# Side-chain swaps in a minibinder for a bacterial Fido domain-containing protein

The target was a bacterial Fido domain-containing protein.

Target sequence: MKYMTAEQVLFIHARIIDESGGAHGVREVGLLKSAIGRPQATFDKRDLYHDVWHKAAALMESLIGNRPFIDGNKRTSLASAALFLRRNGFRLNSEQQGIESFTLDMALKKISIEDAAAWLKQQAVRSE

Starting binder: MDKLLDEFEEFLDNEDFKEFEKAFEKAVKESGGDEEKLKKIMKKLLKLFPPKIRKIIKKAFLN

Modelled complex:
């Protein structure tokens, strides 16, 4: 399993803001590092998030909820999860209909991690 | 966004980016959770890295 690093998410965020607008800047590095570590969280020596889909959902939820950046936390969470999936053999179509409302629903806590994982699995395809 | 993700995939294996990852992790440890100390360390690191990495540092910490 290839996990995202804080530095990779910093790169993603800088480019997301360049492309789509908003203020640059990290609010707090500790919140970023905490969010990045969430997909690898364990309880009783077992992963809390047991597959790539649950790990991607946890990454998104944590980046959205922790808000480590000044702006662009939702957009960065989606791009980070999409890149995480690509590094693990799956492509998420970032132009997919409903992806913006999915991301917003996560931000508003209208869907669970289980529901988010199921949605990501349904929308992704195996990489060539 | 797919084009942007292609760029990310190619860049993440860049050796200068990997050196930045190592330097950043060391800087975070040295800062001990002090954001102002981290910013000072990152400012010193700017000249050690090529323009693409320097832009990341500036945008994240020194904007």
């Amino acid at each position: 399993m290839k996990y995202m690093t804080a530095e990779q998410v910093l790169f993603i965020h800088a480019r997301i803001i360049d492309e789509s607008g908003g203020a640059h800047g990290v609010r707090e590095v500790g919140l970023l590092k905490s969010a990045i570590g969430r997909p690898q969280a364990t309880f009783d020596k077992r992963d809390l998030y047991h597959d790539v889909w649950h790990k991607a959902a946890a990454l998104m939820e944590s980046l959205i909820g922790n808000r480590p950046f000044i702006d662009g936390n939702k957009r960065t969470s989606l791009a980070s999860a999409a890149l995480f999936l690509r590094r693990n053999g799956f492509r998420l179509n970032s132009e997919q209909q409903g992806i913006e409302s999915f991301t917003l629903d996560m931000a508003l806590k209208k869907i669970s991690i289980e529901d988010a994982a199921a949605w990501l699995k349904q929308q992704a395809v195996r990489s060539e | 966004m797919d084009k942007l993700l292609d760029e990310f995939e190619e860049f993440l294996d860049n050796e200068d980016f990997k050196e930045f990852e190592k330097a950043f992790e060391k800087a975070v440890k040295e800062s001990g959770g002090d954001e102002e100390k981290l910013k000072k360390i990152m400012k010193k690191l700017l000249k050690l890295f090529p323009p693409k990495i320097r832009k990341i540092i500036k945008k994240a910490f020194l904007n």

All structures and binding outcomes here were predicted by computer, and none was measured.

## Around target F11

Trial 1 made the swap F11→V in binder helix 1, where the phenylalanine lay against the target's own F11. Predicted affinity fell sharply relative to the parent, at this point the starting design. The valine still met target F11, but binder K52 no longer did. A short, branched side chain probably covered the target's ring less well than another ring had.

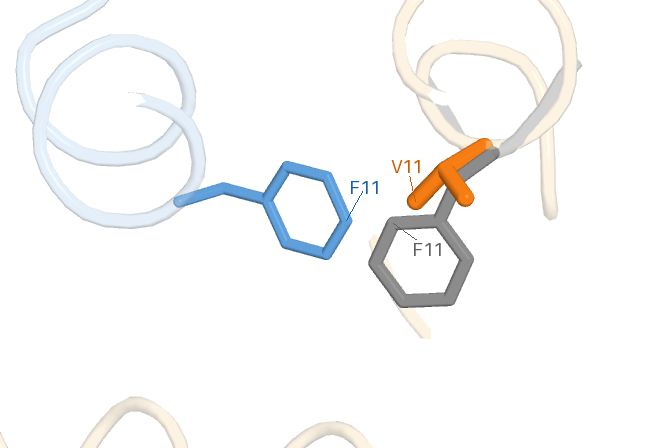
Binder F11→V beside target F11, with the old side chain gray, the new one orange and the target blue. The close-ups each come from a single predicted structure, whose polar contacts are dashed; the text follows the consensus of the predictions, so the two can differ.

Trial 2 tested I56→V in binder helix 4, where the isoleucine touched target L10 and F11. The computed effect on binding was about neutral, and the parent stayed. V56 kept both neighbors and added target A14, while binder F20 and I53 replaced K52 against target F11. Nearby side chains seemed to compensate for the missing methyl group.

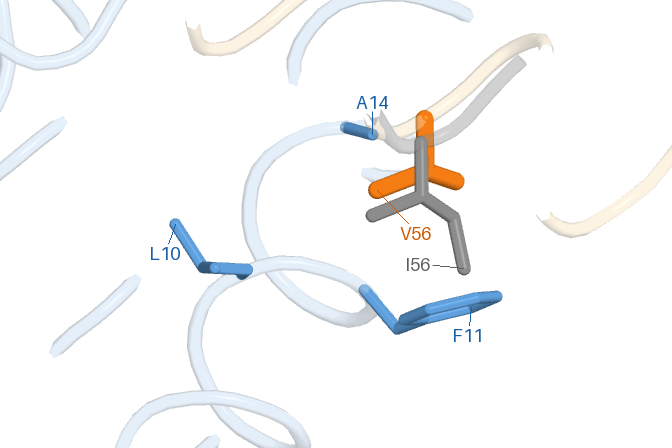
Binder I56→V with target L10, F11 and A14.

Trial 3 introduced F8→W in binder helix 1, where the phenylalanine sat among target F11, I12, R15 and L83. Modelled binding surpassed that of the parent, and this variant became the new parent. W8 lay against target F11, R15 and I16. Binder L12 reached target F11, and binder D13 formed a salt bridge with target R87, although binder E7 lost its bridge to target R15. The broader ring may have covered more of the target helix and shifted its neighbors favorably.

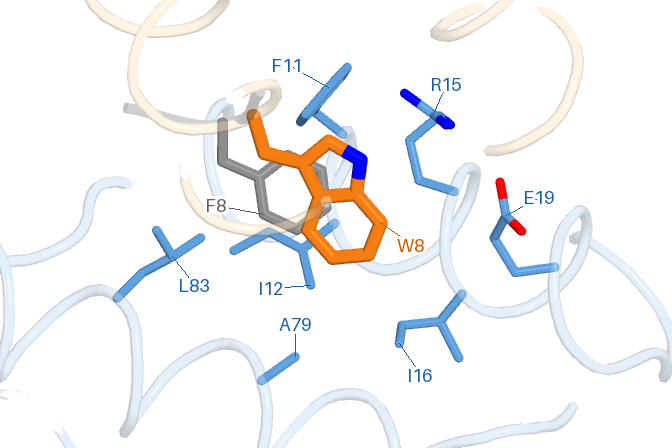
Binder F8→W among target F11, I12, R15, I16 and L83.

## The target's E7 and R86 flanks and the surface between

Trial 4 made F24→V in binder helix 2, whose ring rested on target E7 and L10. After the swap, predicted affinity was much lower. V24 only grazed target E7 and missed L10, and binder F20 and E25 also stopped lying against that glutamate. Valine was probably too short to keep this part of the helix seated.

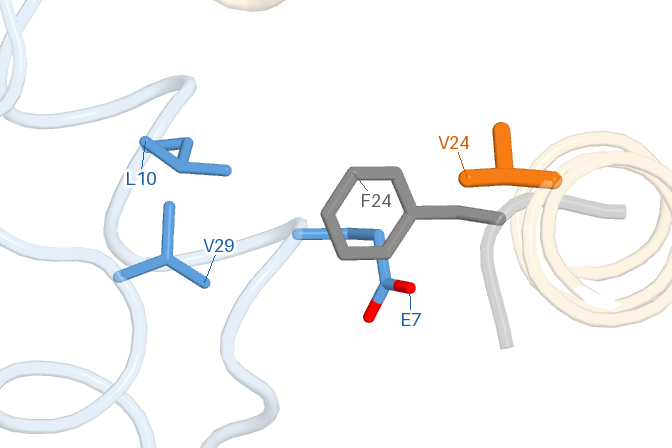
Binder F24→V with target E7, L10 and V29.

Trial 5 combined E9→R + E25→Q. Binder E9, in helix 1, touched target L83 and formed a salt bridge with R86; binder E25, in helix 2, bridged to target K33 but sat near the like-charged E7. Introducing the pair greatly lowered predicted affinity. R9 made only glancing contact with the target, Q25 hydrogen-bonded to target E7, and both bridges were gone. A positive charge facing target R86 and R87 was a plausible cost, though the swaps were not tested separately.

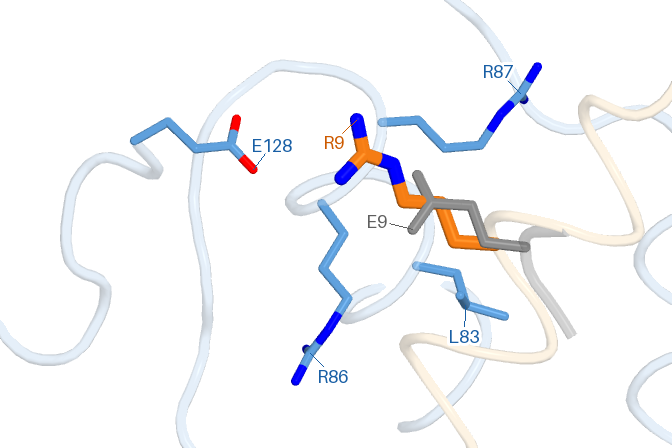
Binder E9→R near target L83, R86 and R87.

Trial 6 tested W8→L, replacing the binder ring that covered target F11, R15 and I16. The variant was a weaker predicted binder than the parent. L8 met target F11, I12, R15 and L83, as the original phenylalanine had, and the bridge from binder D13 to target R87 disappeared. This suggested that tryptophan's size or shape mattered beyond simple hydrophobicity.

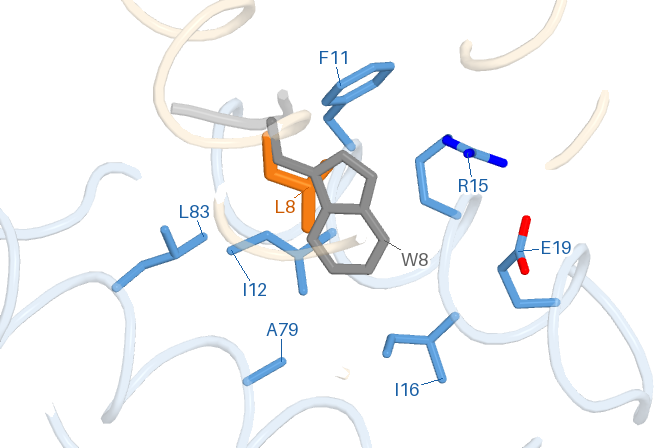
Binder W8→L among target F11, I12, R15, I16 and L83.

Trial 7 made F20→H + F24→R in binder helix 2. Both phenylalanines touched target E7, and F24 also reached target L10. Predicted affinity dropped far below the parent's. The variant could not be placed reliably on the target, so there were no contacts to interpret. Although arginine can pair with glutamate, this patch may have depended more on broad nonpolar surfaces.

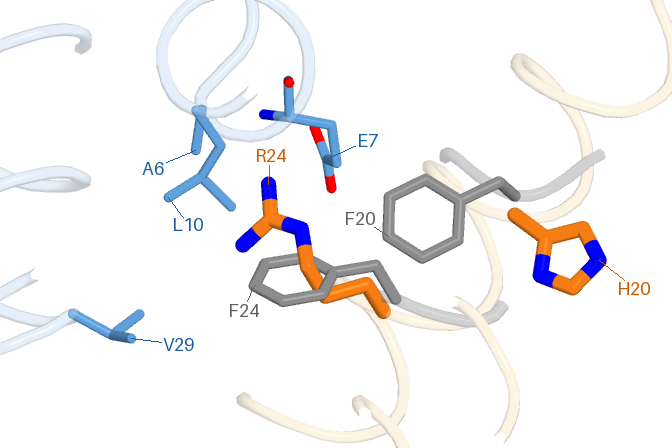
Binder F20→H + F24→R, overlaid on the parent's pose, with target A6, E7, L10 and V29.

Trial 8 tried F24→L at the binder position facing target E7 and L10. The computed effect on binding was strongly negative. L24 kept target E7 but lost L10, as valine had. A hydrophobic side chain was apparently not enough without the reach and flat face of the ring.

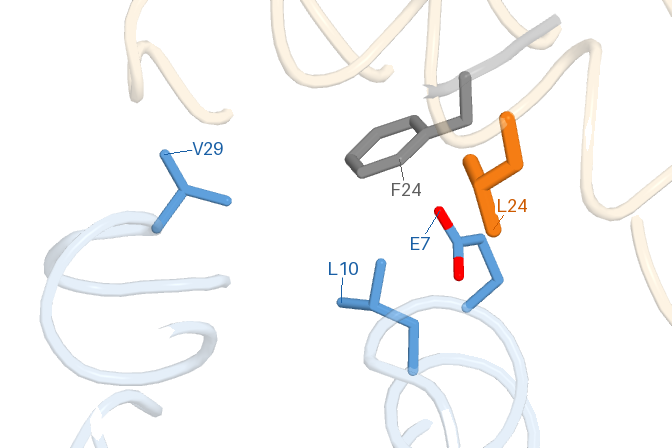
Binder F24→L with target E7, L10 and V29.

Trial 9 paired F24→I + I56→S. In the parent, binder F24 touched target E7 and L10, and binder I56 touched target F11. Modelled binding trailed the parent's by a wide margin. No dependable bound arrangement emerged. The result fitted the other losses at position 24, but a small polar serine beside target F11 could also have contributed.

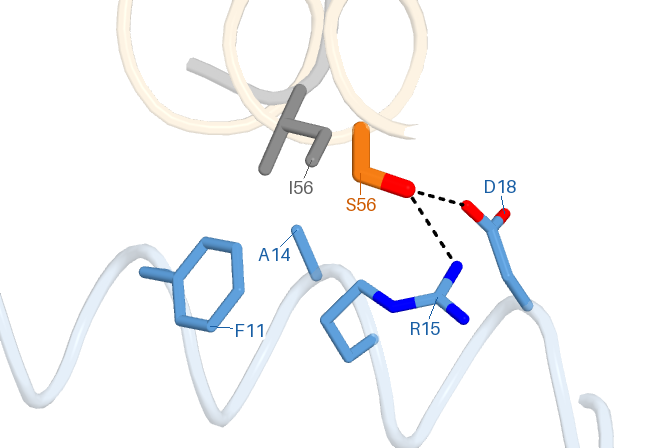
Binder I56→S with target F11, A14, R15 and D18.

## Binder helix 1 and the target loop at E28

Trial 10 made W8→L + E35→K. Binder W8 covered target F11, R15 and I16; binder E35, in helix 3, sat against the like-charged target E28 and hydrogen-bonded to the backbone of target V29. After both swaps, predicted affinity was much lower. K35 formed a salt bridge with target E28 and a hydrogen bond to the backbone of target R27, while L8 touched only target F11 and I12. The loss exceeded that of W8→L alone, so an attractive new charge pair did not guarantee a gain.

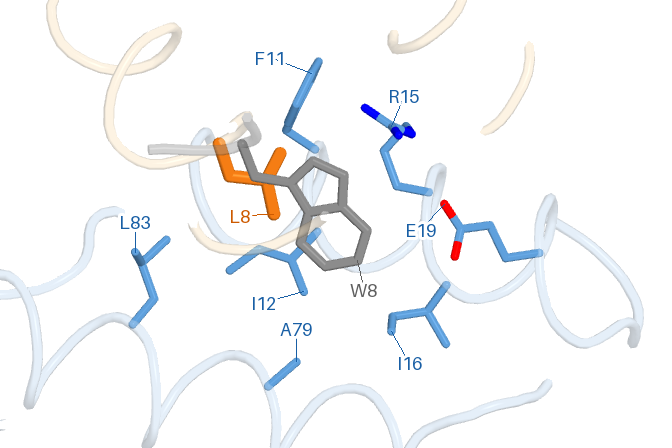
Binder W8→L, from the double swap, with target F11, I12, R15 and I16.

Trial 11 combined L5→F + E35→K. Binder L5, in helix 1, touched target L83 and R86, and binder E35 again faced target E28. Introducing the pair raised predicted affinity, and both swaps joined W8 in the new parent. F5 added target A82, and K35 made the same bonds as in trial 10. Binder I56 and F61 gained contact with target L10, and binder K59 gained a backbone hydrogen bond to target G25. Fuller nonpolar contact and relief of charge repulsion were both plausible causes, but neither swap was tested alone.

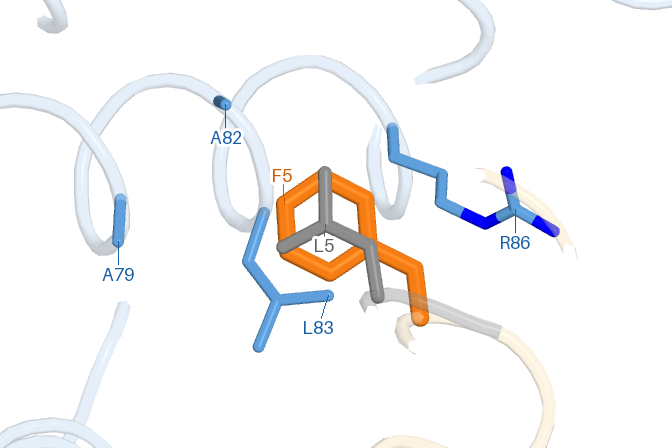
Binder L5→F with target A79, A82, L83 and R86.

## Around target Q8

Trial 12 tested L12→S in binder helix 1, where the leucine lay against target Q8 and F11. The variant was a far weaker predicted binder than the parent. S12 merely brushed target Q8, and binder W8 lost target I12 and R15. The small polar side chain probably left a gap that loosened the neighboring turn of the helix.

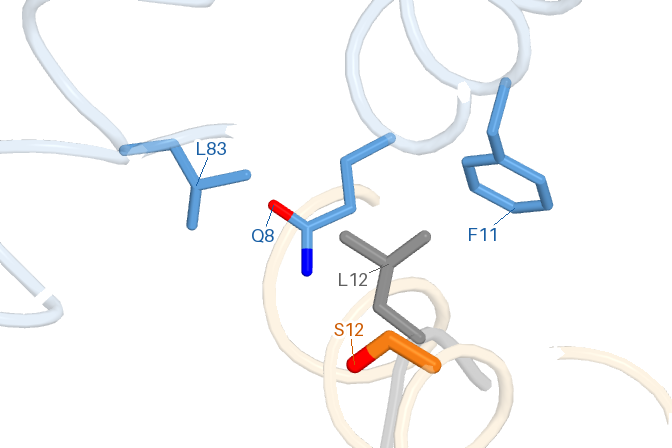
Binder L12→S with target Q8, F11 and L83.

Trial 13 made F17→L in binder helix 2, removing a ring that touched target E7 and Q8. Predicted affinity decreased steeply from the parent's. The variant's position on the target was too uncertain for contacts to explain the loss. The ring may have supported the interface, the binder's own fold, or both.

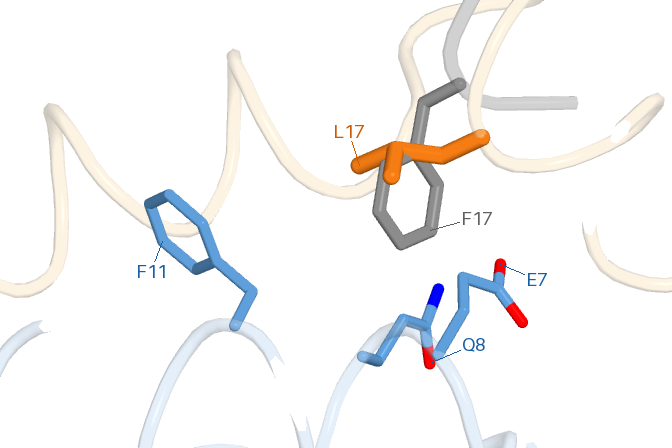
Binder F17→L with target E7, Q8 and F11.

Trial 14 paired L4→M + L12→W in binder helix 1. L4 only skimmed target R15 and E19, while L12 touched target Q8 and F11. The computed effect on binding was roughly neutral, and the parent was kept. The new methionine stayed peripheral, but W12 spread over target M4, Q8, F11, I12 and L83. Meanwhile binder E9 lost close contact with target L83 and R86 and its bridge to R87, which may have offset the added surface.

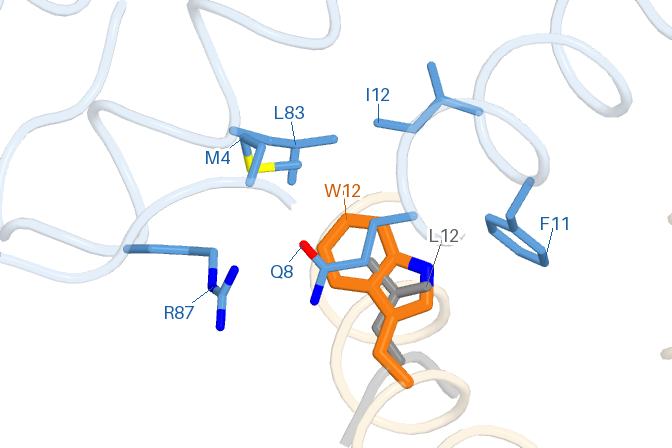
Binder L12→W among target M4, Q8, F11, I12, L83 and R87.

## Binder helices 4 and 1 along target L10 and F11

Trial 15 made I56→V + A60→S in binder helix 4. I56 touched target L10 and F11, and A60 shared a backbone hydrogen bond with target V26. Modelled binding trailed that of the parent. S60 kept the backbone bond, but V56 lost target L10, which binder I57 now touched, and binder K59 lost its bond to target G25. Since I56→V had been neutral in the starting design, the cost could have come from the serine or from a parent less tolerant of valine.

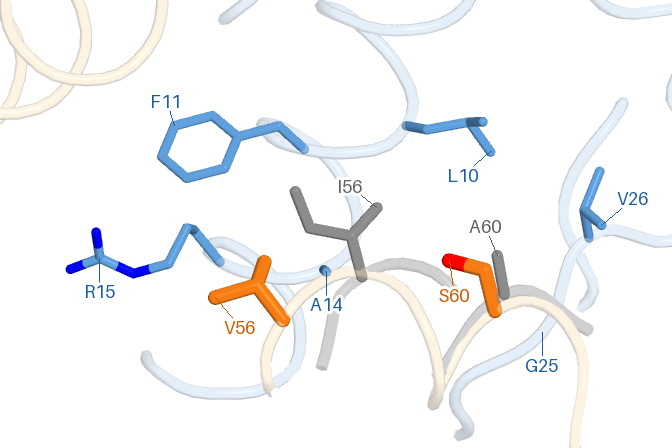
Binder I56→V + A60→S with target L10, F11, A14, G25 and V26.

Trial 16 combined W8→L + L12→W. In this parent, binder W8 touched target F11, I12 and R15, and binder L12 touched target Q8 and F11. After the exchange, predicted affinity was lower. L8 kept only target F11, W12 met target M4, Q8, L83 and R87, and binder E9 and D13 both lost their bridges to R87. A tryptophan one turn along apparently could not stand in for the one at position 8.

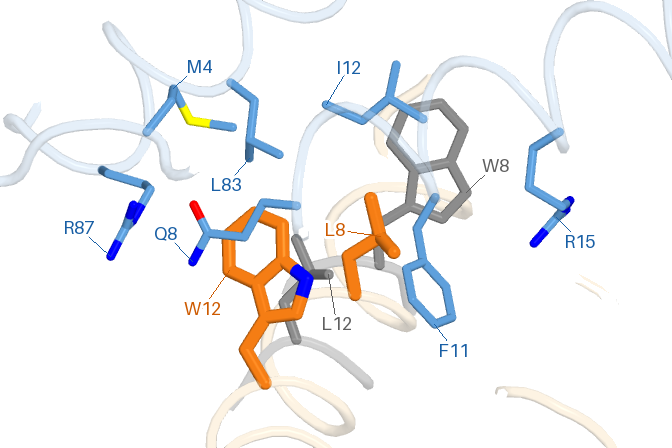
Binder W8→L + L12→W with target M4, Q8, F11, I12, R15, L83 and R87.

Trial 17 tested M1→H + I56→V. Binder M1, in the N-terminal loop, scarcely reached target S94, and binder I56 lay against target L10 and F11. Introducing these swaps lowered predicted affinity. H1 settled against target S94, but V56 lost target L10, and the bond from binder K59 to target G25 was again absent. The resemblance to trial 15 pointed toward the valine without isolating it.

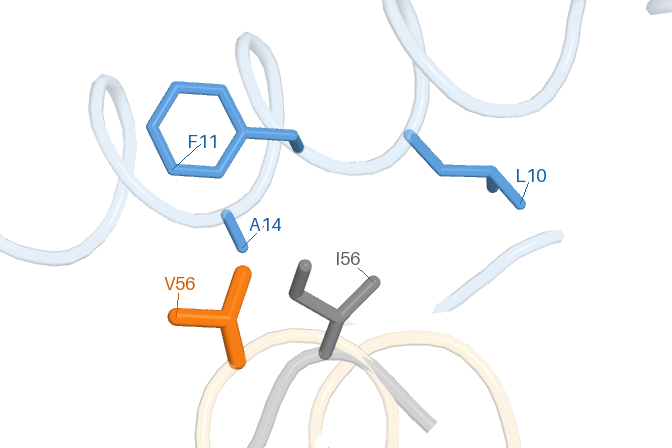
Binder I56→V beside target L10, F11 and A14.

## The whole interface

The best design was the parent from trial 11, carrying L5→F + F8→W + E35→K. It was predicted to bind far better than the starting design, and its interface was modelled with confidence.

Final binder: MDKLFDEWEEFLDNEDFKEFEKAFEKAVKESGGDKEKLKKIMKKLLKLFPPKIRKIIKKAFLN

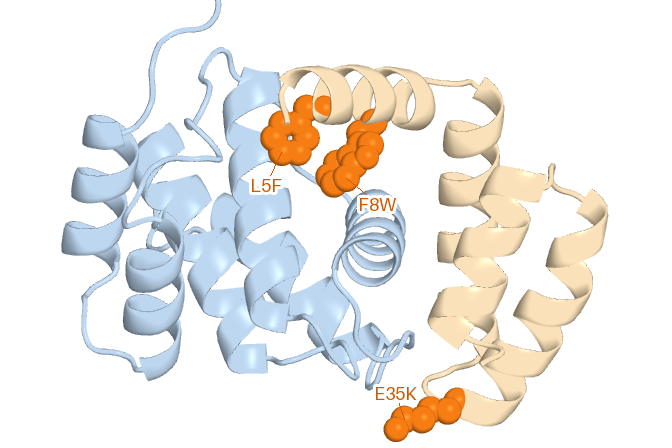
The final complex, with the target pale blue, the binder pale orange and the changed binder side chains F5, W8 and K35 as orange spheres.

The predictions favored large nonpolar side chains along the target helix from E7 to R15. On the binder, that meant tryptophan at 8, phenylalanine at 11, 17 and 24, and leucine at 12, where tryptophan was tolerated alongside L4→M. Isoleucine was the safer choice at 56, and phenylalanine at 20, though the latter was only changed together with F24.

At the edges, the favored design set acidic binder D2, D6, E9 and D13 against target R86 and R87, binder E25 against target K33, and the backbone of binder K59 and A60 against target G25 and V26. Phenylalanine at 5, facing target A82 and L83, and lysine at 35, facing target E28, were favored as a pair.

The predictions disfavored trading the central rings for aliphatic side chains, putting polar residues at the nonpolar positions, and giving up the salt bridges of binder E9 and E25 together. New contacts were a poor guide to predicted binding unless weighed against those lost elsewhere.